The target is a BON domain-containing protein from Pseudomonadota. The site is a mostly helical surface, together with adjoining loop residues and a short stretch of strand, and the binder is a nanobody (VHH). All structures and outcomes here are computed predictions, and none comes from a binding experiment.

Target sequence: MQNVEKISNQRRILMFGLVGALVAGCAGGSSSKSTGDYVDDAAVTSKVKTALLKDPVVGGLAIDVDTNKGAVRLSGTAKSETERAKAAELARSVAGVLSVKNDIVVVK

Starting nanobody: DVQLQESGGGLVQAGGSLRLSCAASGSILSLDVLGWWRQAPGKEREFVARIVDNSKRYLADSVKGRFTISIDSAENTLALQMNRLKPEDTAVYYCFAFKERFYWGQGTQVTVSS

The predicted pose of the binder on its target:
């Protein structure tokens, strides 16, 4: 029972990450043991993911969000430069985001 | 912690229909986003459909007019009605929910034979 629950959590991360990637979306980094640091980056990641998911266009894109001390990295794929730019715009509008690195790749 | 479990997958001939269900351990109406993704072998994951704030529905262009997403509040389930299925719809279908974090089901196989 415990192993199934842990496997399910890993699969959730994989489903938003790239195919086969297990470590994508590990917000706050495991090396940071501070509860405050973990909660802050997790809150920023949550708010960024919410903004992306609620957007009519961007919410359907396979985008991963990683946050480290307020620096947000977006990765994954988009169907156009407009969608790629919109994702970064949405992320920048979120409170607590200090910077956005837009590593989204456009695939037509 | 929300647990999700898909059901209703299986083998169906092209042109047929399937209805997927996703049962949630907590109140499904309390979640901000509910939806479905799919992944075929050797392919990138693909968005299928989602419901935002229990009202706004979005579907991928590839399934519009064929698939319908809905919530059954009495059964506490998310449903995906899939009509006029095509071989390219063959994939593992994953239910997801989002409230502050993502929750995923284990996936159910849908196979559409020609």
């Amino acid at each position: 029972m415990q192993n199934v629950e842990k496997i399910s959590n890993q699969r959730r991360i994989l489903m938003f990450g790239l195919v086969g990637a297990l470590v994508a979306g590990c917000a706050g980094g495991s090396s940071s043991k501070s509860t405050g640091d973990y909660v802050d980056d997790a809150a920023v990641t949550s708010k960024v993911k919410t903004a992306l998911l609620k957007d009519p266009v961007v919410g359907g894109l396979a985008i991963d969000v990683d946050t480290n001390k307020g620096a947000v990295r977006l990765s994954g794929t988009a169907k156009s430069e407009t969608e790629r730019a919109k994702a970064a715009e949405l992320a920048r509008s979120v409170a607590g985001v200090l910077s956005v690195k837009n590593d989204i790749v456009v695939v037509k | 912690d929300v647990q999700l479990q898909e059901s209703g997958g299986g083998l169906v001939q092209a042109g047929g229909s399937l209805r997927l269900s996703c049962a949630a351990s907590g109140s499904i109406l309390s979640l901000d986003v509910l939806g479905w993704w799919r992944q075929a072998p050797g392919k990138e994951r693909e968005f299928v459909a989602r419901i935002v704030d229990n009202s706004k529905r979005y579907l991928a262009d590839s399934v519009k007019g064929r698939f319908t997403i809905s919530i059954d509040s009495a059964e506490n389930t998310l449903a995906l009605q899939m009509n006029r299925l095509k071989p390219e719809d063959t994939a593992v279908y994953y239910c997801f929910a989002f409230k502050e974090r993502f929750y995923w089901g284990q996936g159910t196989q849908v196979t559409v034979s020609s």

Residues are numbered sequentially along each chain, not by an antibody scheme. In the starting model, the binder's CDR3 lies along the target helix bearing S46, K49, T50 and L53, and its CDR2 meets the target's stretch from L53 to G59. The binder's framework residues W37, R45 and F47 cover the neighbouring surface around the target's G60, L61, A62 and D64. Each mutant carries edits to the binder and is compared with the reference, the best design so far, which at first is the starting nanobody.

S55V, in CDR2, ranks about the same as the reference and is not kept. The binder shifts on the target, but neither serine nor valine makes a lasting contact, which may be why trading a hydroxyl for a small hydrophobic branch matters so little.

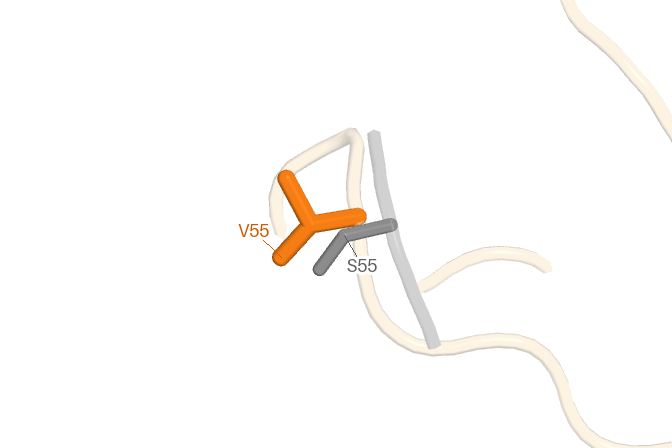
S55V has no target residue near enough to draw; in these close-ups the old side chain is gray, the new one orange and target residues blue. Throughout, dashed lines are the polar contacts of just the one model drawn; the discussion ignores those that don't recur across predictions.

R50G, also in CDR2, is a far poorer predicted binder. In the reference, the arginine hydrogen-bonds to the backbone of the target's L53, D55, P56 and G59, and rests against that glycine. An arginine's guanidinium group can donate to several backbone carbonyls at once, which suits a place where a helix ends and the chain turns. Glycine offers none of this, and the mutant cannot be placed reliably on the target.

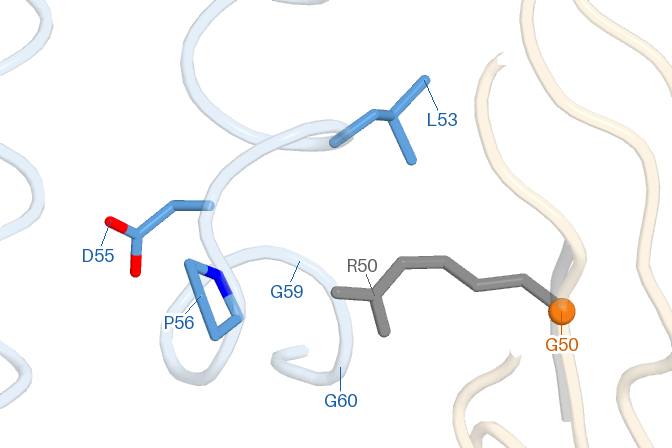
R50G laid onto the reference pose, with the target's L53, D55, P56, G59 and G60.

R50V ranks far worse than the reference. Valine provides a side chain, but a short one with no hydrogen-bond donor, and no dependable complex emerges. A little hydrophobic bulk apparently cannot replace the arginine's bonds to the target backbone.

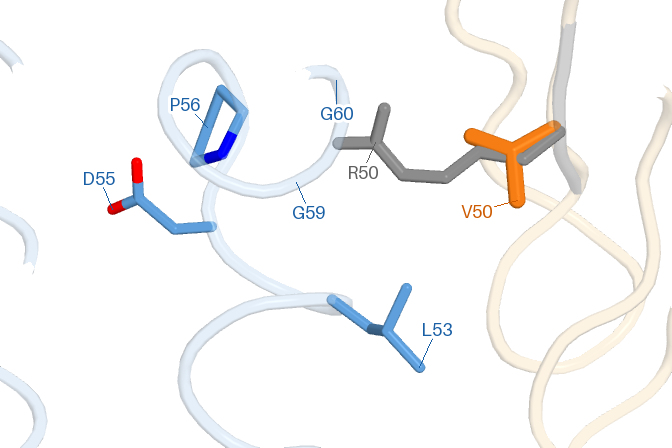
R50V overlaid on the reference pose beside the target's L53, D55, P56, G59 and G60.

With Y58M, in CDR2, predicted binding is much poorer. The tyrosine lies against the target's P56, and aromatic faces are generally good partners for proline rings. Methionine is hydrophobic but flexible and has no flat face, a plausible reason why the mutant's position on the target becomes uncertain.

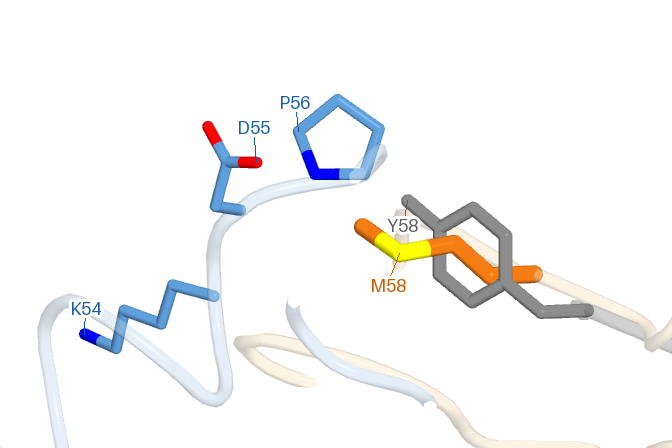
Y58M with the target's K54, D55 and P56.

The mutant combining V52W in CDR2 with E100D in CDR3 ranks far worse. In the reference, the binder's V52 touches the target's K54, while its E100 makes a backbone hydrogen bond to the target's S46. Tryptophan may be too large for the valine's space, but there is no trustworthy model of the mutant complex, and the effects of the two edits cannot be separated.

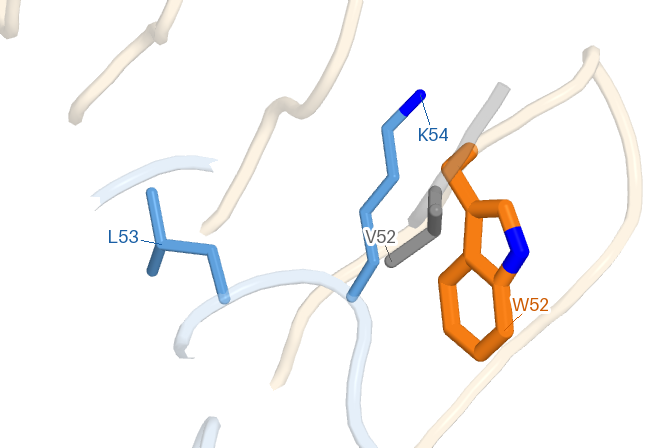
V52W laid onto the reference pose, near the target's L53 and K54.

R50K gives a far poorer predicted binder. Lysine keeps the positive charge and much of the length, yet the mutant finds no well-defined position. This suggests that the target backbone from L53 to G59 calls for more than charge, probably the broad, planar spread of donors that arginine has and lysine lacks.

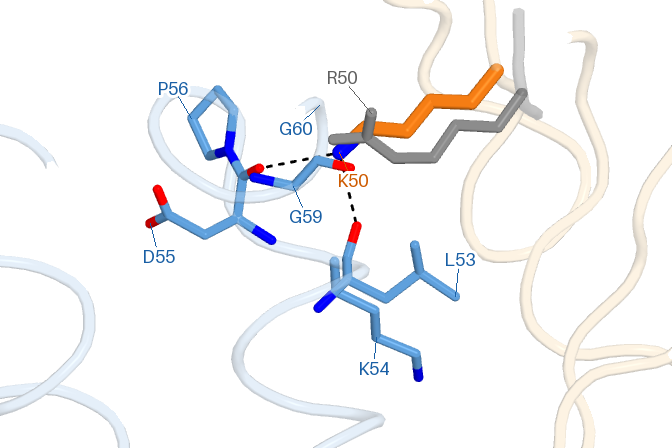
R50K among the target's L53, K54, D55, P56, G59 and G60.

Y58V ranks much worse than the reference. The short, branched valine probably cannot cover the target's P56 as the tyrosine ring does, though the complex is too uncertain to show this. Taken with methionine, it implies that hydrophobic character alone is not enough here.

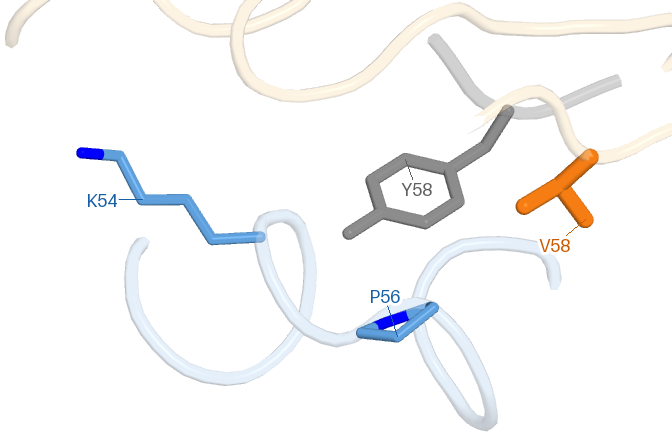
Y58V with the target's K54 and P56.

Together, D53Y in CDR2 and Y103N in CDR3 make a poorer predicted binder. The binder's D53 forms a salt bridge with the target's K54, whereas the new tyrosine only leans against that lysine. The binder shifts, so that its V52 loses touch with the same lysine and its Y58 gains a hydrogen bond to the lysine's backbone. Binder position 103 has no stable contact before or after. Loss of the charge pair is a reasonable explanation, but an indirect effect of Y103N cannot be excluded.

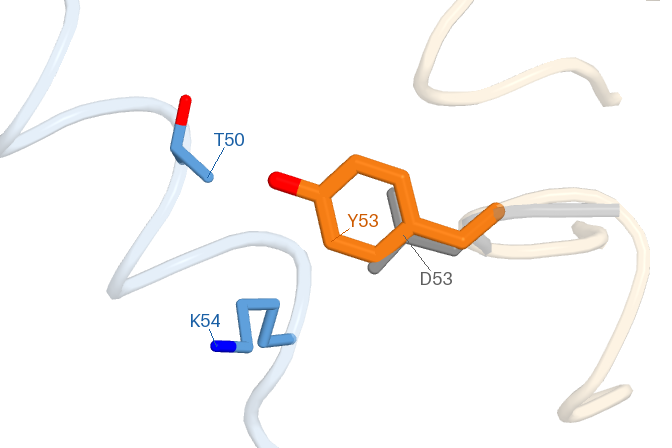
D53Y with the target's T50 and K54, the reference binder laid onto the mutant's pose.

F98Y, in CDR3, ranks worse. The phenylalanine sits against the target's S46, K49, T50 and L53. Tyrosine keeps the packing against K49, T50 and L53 and hydrogen-bonds to both the backbone and side chain of the target's S46, with the binder moving as well. New hydrogen bonds need not be a net gain: taking the hydroxyl out of water and making room for it may cost more than they return.

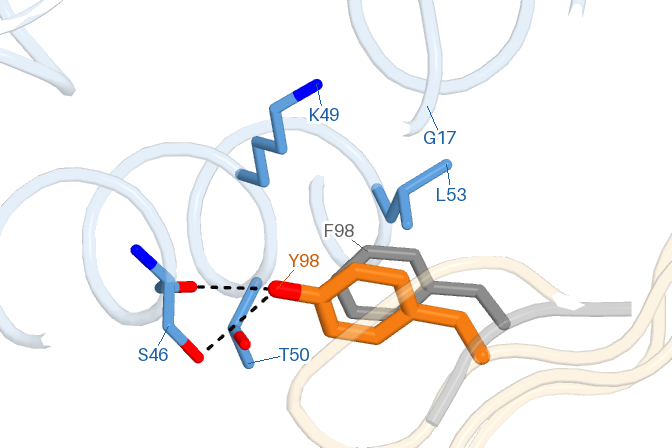
F98Y with the target's G17, S46, K49, T50 and L53.

The R50Y mutant is a much poorer predicted binder. Tyrosine is large and can donate a hydrogen bond, but a lone hydroxyl on a rigid ring is unlikely to reproduce the arginine's network with the target backbone. The prediction settles on no convincing arrangement.

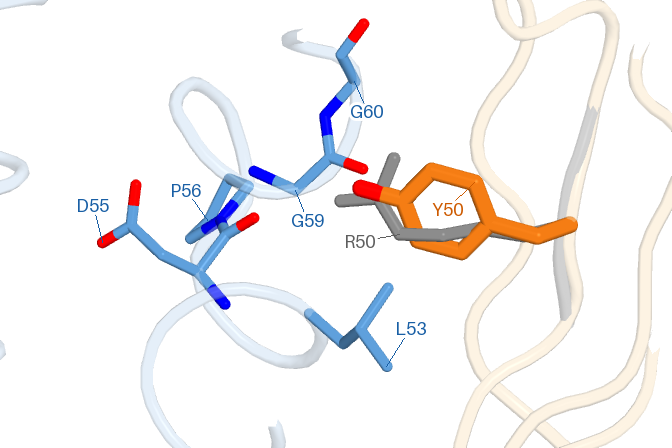
R50Y placed on the reference pose, with the target's L53, D55, P56, G59 and G60.

Pairing V52M in CDR2 with R101M in CDR3 yields a mutant that ranks far worse. One edit lengthens the side chain touching the target's K54, and the other removes a charge that has no persistent target contact. The mutant cannot be positioned with confidence. Both mutants that enlarge the binder's V52 fare badly, hinting at limited room, but each carries another edit that could be responsible.

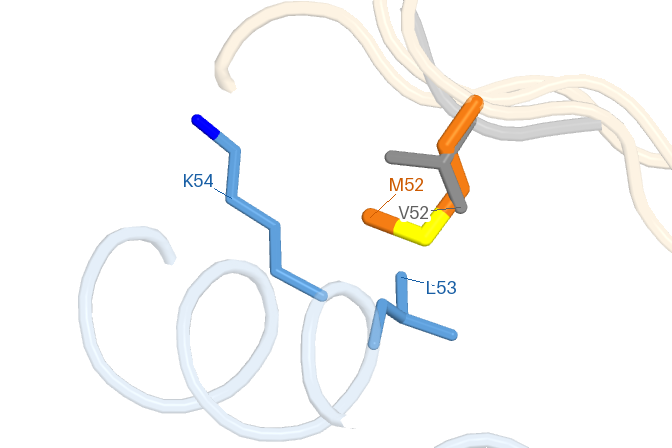
V52M beside the target's L53 and K54.

Pairing L31M in CDR1 with E100L in CDR3 gives a better predicted binder, and this mutant becomes the reference. The binder shifts, although neither leucine nor methionine at its position 31 holds a contact with the target. At binder position 100, the backbone hydrogen bond to the target's S46 survives the change of side chain. An uncharged leucine may sit more easily against the helix than glutamate does, but the contacts do not explain the gain, and neither edit can be credited alone.

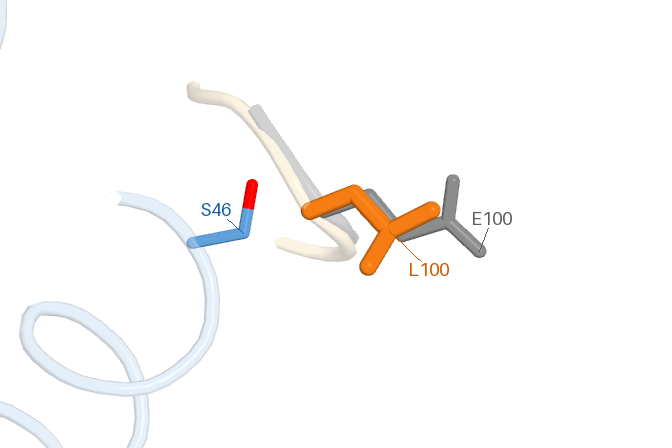
E100L next to the target's S46.

F102Y, in CDR3, ranks better and is carried forward with L31M and E100L as the new reference. Either ring lies against the target's L53, and the added hydroxyl shows no steady hydrogen bond to the target. It may suit a partly exposed position while preserving the aromatic contact, though the unchanged contacts leave the reason open.

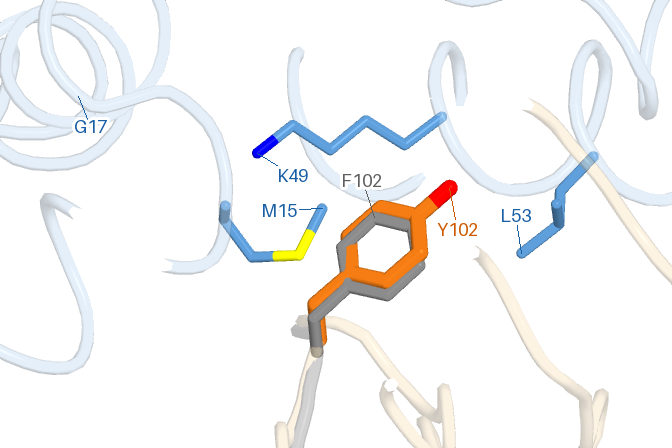
F102Y with the target's M15, G17, K49 and L53.

D32L, in CDR1, makes a far poorer predicted binder. In the current reference, the aspartate touches the target's K54. It is not modelled as a salt bridge, but its negative charge may still complement the lysine, or the side chain may help shape CDR1. With leucine, the binder has no reliable placement.

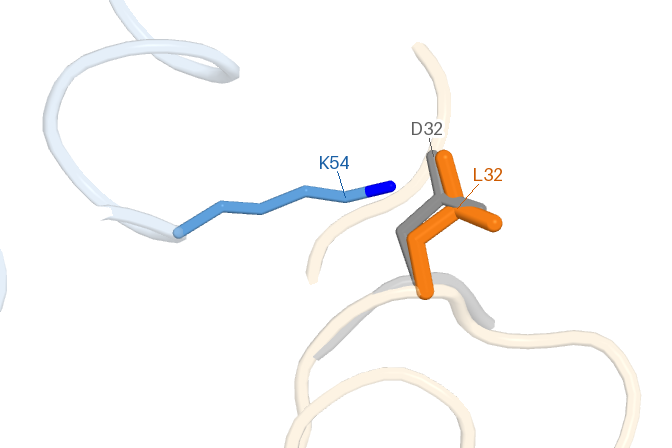
D32L laid onto the reference pose, by the target's K54.

F98S ranks far worse than the reference. Serine hydrogen-bonds to the target's T50 but gives up the ring's packing across the target's K49, T50 and L53. The binder moves, bringing its D32 against the target's T50 and its W37 against the target's L53. Meanwhile W37 leaves the target's L61 and A62, and the binder's R45 also loses that alanine. The ring thus seems both to cover the helix and to help keep the framework seated on the adjacent loop.

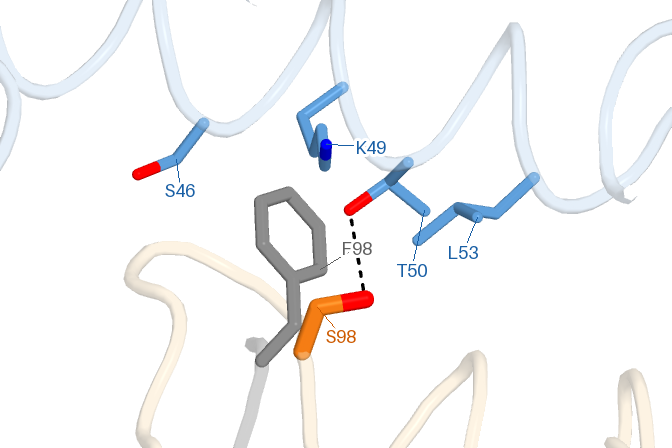
F98S with the target's S46, K49, T50 and L53.

Predicted binding is far poorer when R50G and D53N are combined in CDR2. Glycine removes the side chain that bonds to the target backbone, asparagine removes the charge that pairs with the target's K54, and no credible complex is found. R50G alone is already very damaging in the starting nanobody, so this mutant says little about D53N.

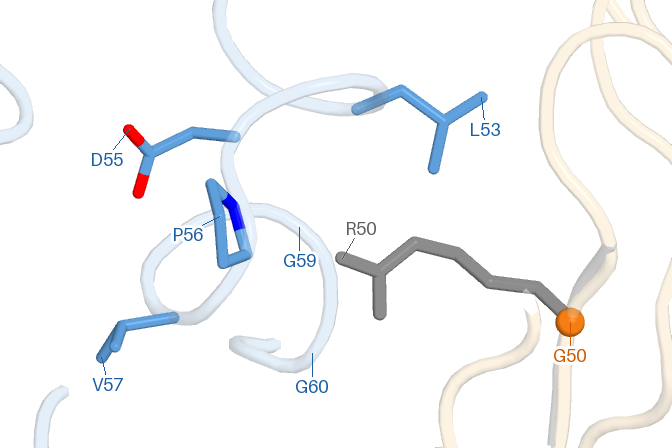
R50G in the double mutant, laid onto the reference pose with the target's L53, D55, P56, V57, G59 and G60.

Y58M in CDR2 with F98I in CDR3 ranks much worse. The edits replace the rings lying on the target's P56 and on its K49, T50 and L53 with aliphatic side chains, and the mutant's placement is unresolved. Y58M by itself has a similar outcome in the starting nanobody and could account for this one, so the effect of isoleucine remains unknown.

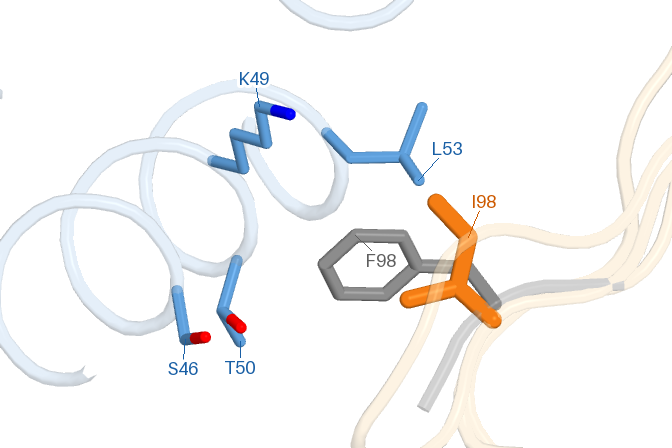
F98I overlaid on the reference pose, with the target's S46, K49, T50 and L53.

The best design overall carries L31M, E100L and F102Y. It ranks far better than the starting nanobody, and its interface is predicted with confidence.

Final nanobody: DVQLQESGGGLVQAGGSLRLSCAASGSILSMDVLGWWRQAPGKEREFVARIVDNSKRYLADSVKGRFTISIDSAENTLALQMNRLKPEDTAVYYCFAFKLRYYWGQGTQVTVSS

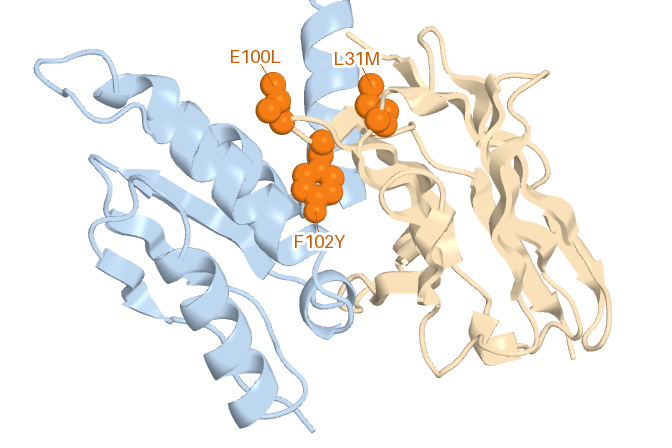
The whole final complex, with the target pale blue, the binder pale orange and the side chains changed by L31M, E100L and F102Y as orange spheres.

Against this target, the predictions most clearly favor arginine at binder position 50, bonding to the backbone of the target's L53, D55, P56 and G59. Glycine, valine, tyrosine and even lysine rank far worse there. They also favor rings on either side of it: tyrosine at binder position 58 against the target's P56, and phenylalanine at 98 across the target's K49, T50 and L53. Around the target's K54, the preferred arrangement is the binder's acidic D32 and D53 with a compact V52, although only D32 is tested by an edit of its own.

The target's L53 is a hydrophobic hub in the final model, met by the binder's V33, F96, F98 and Y102, and tyrosine ranks better than phenylalanine at 102. Leucine at binder position 100, which touches the target's S46 and keeps the backbone hydrogen bond to it, is favored in combination with methionine at 31. The framework completes the modelled interface, though no edit probes it: W37 lies on the target's L61 and A62, F47 on its G60 and W104 on its M15 and F16, while R45 forms a salt bridge with its D64. The predictions argue against replacing the binder's R50, exchanging its Y58 for an aliphatic side chain, putting leucine in place of its D32, or trading the plain ring of its F98 for serine or tyrosine, even when that adds a hydrogen bond.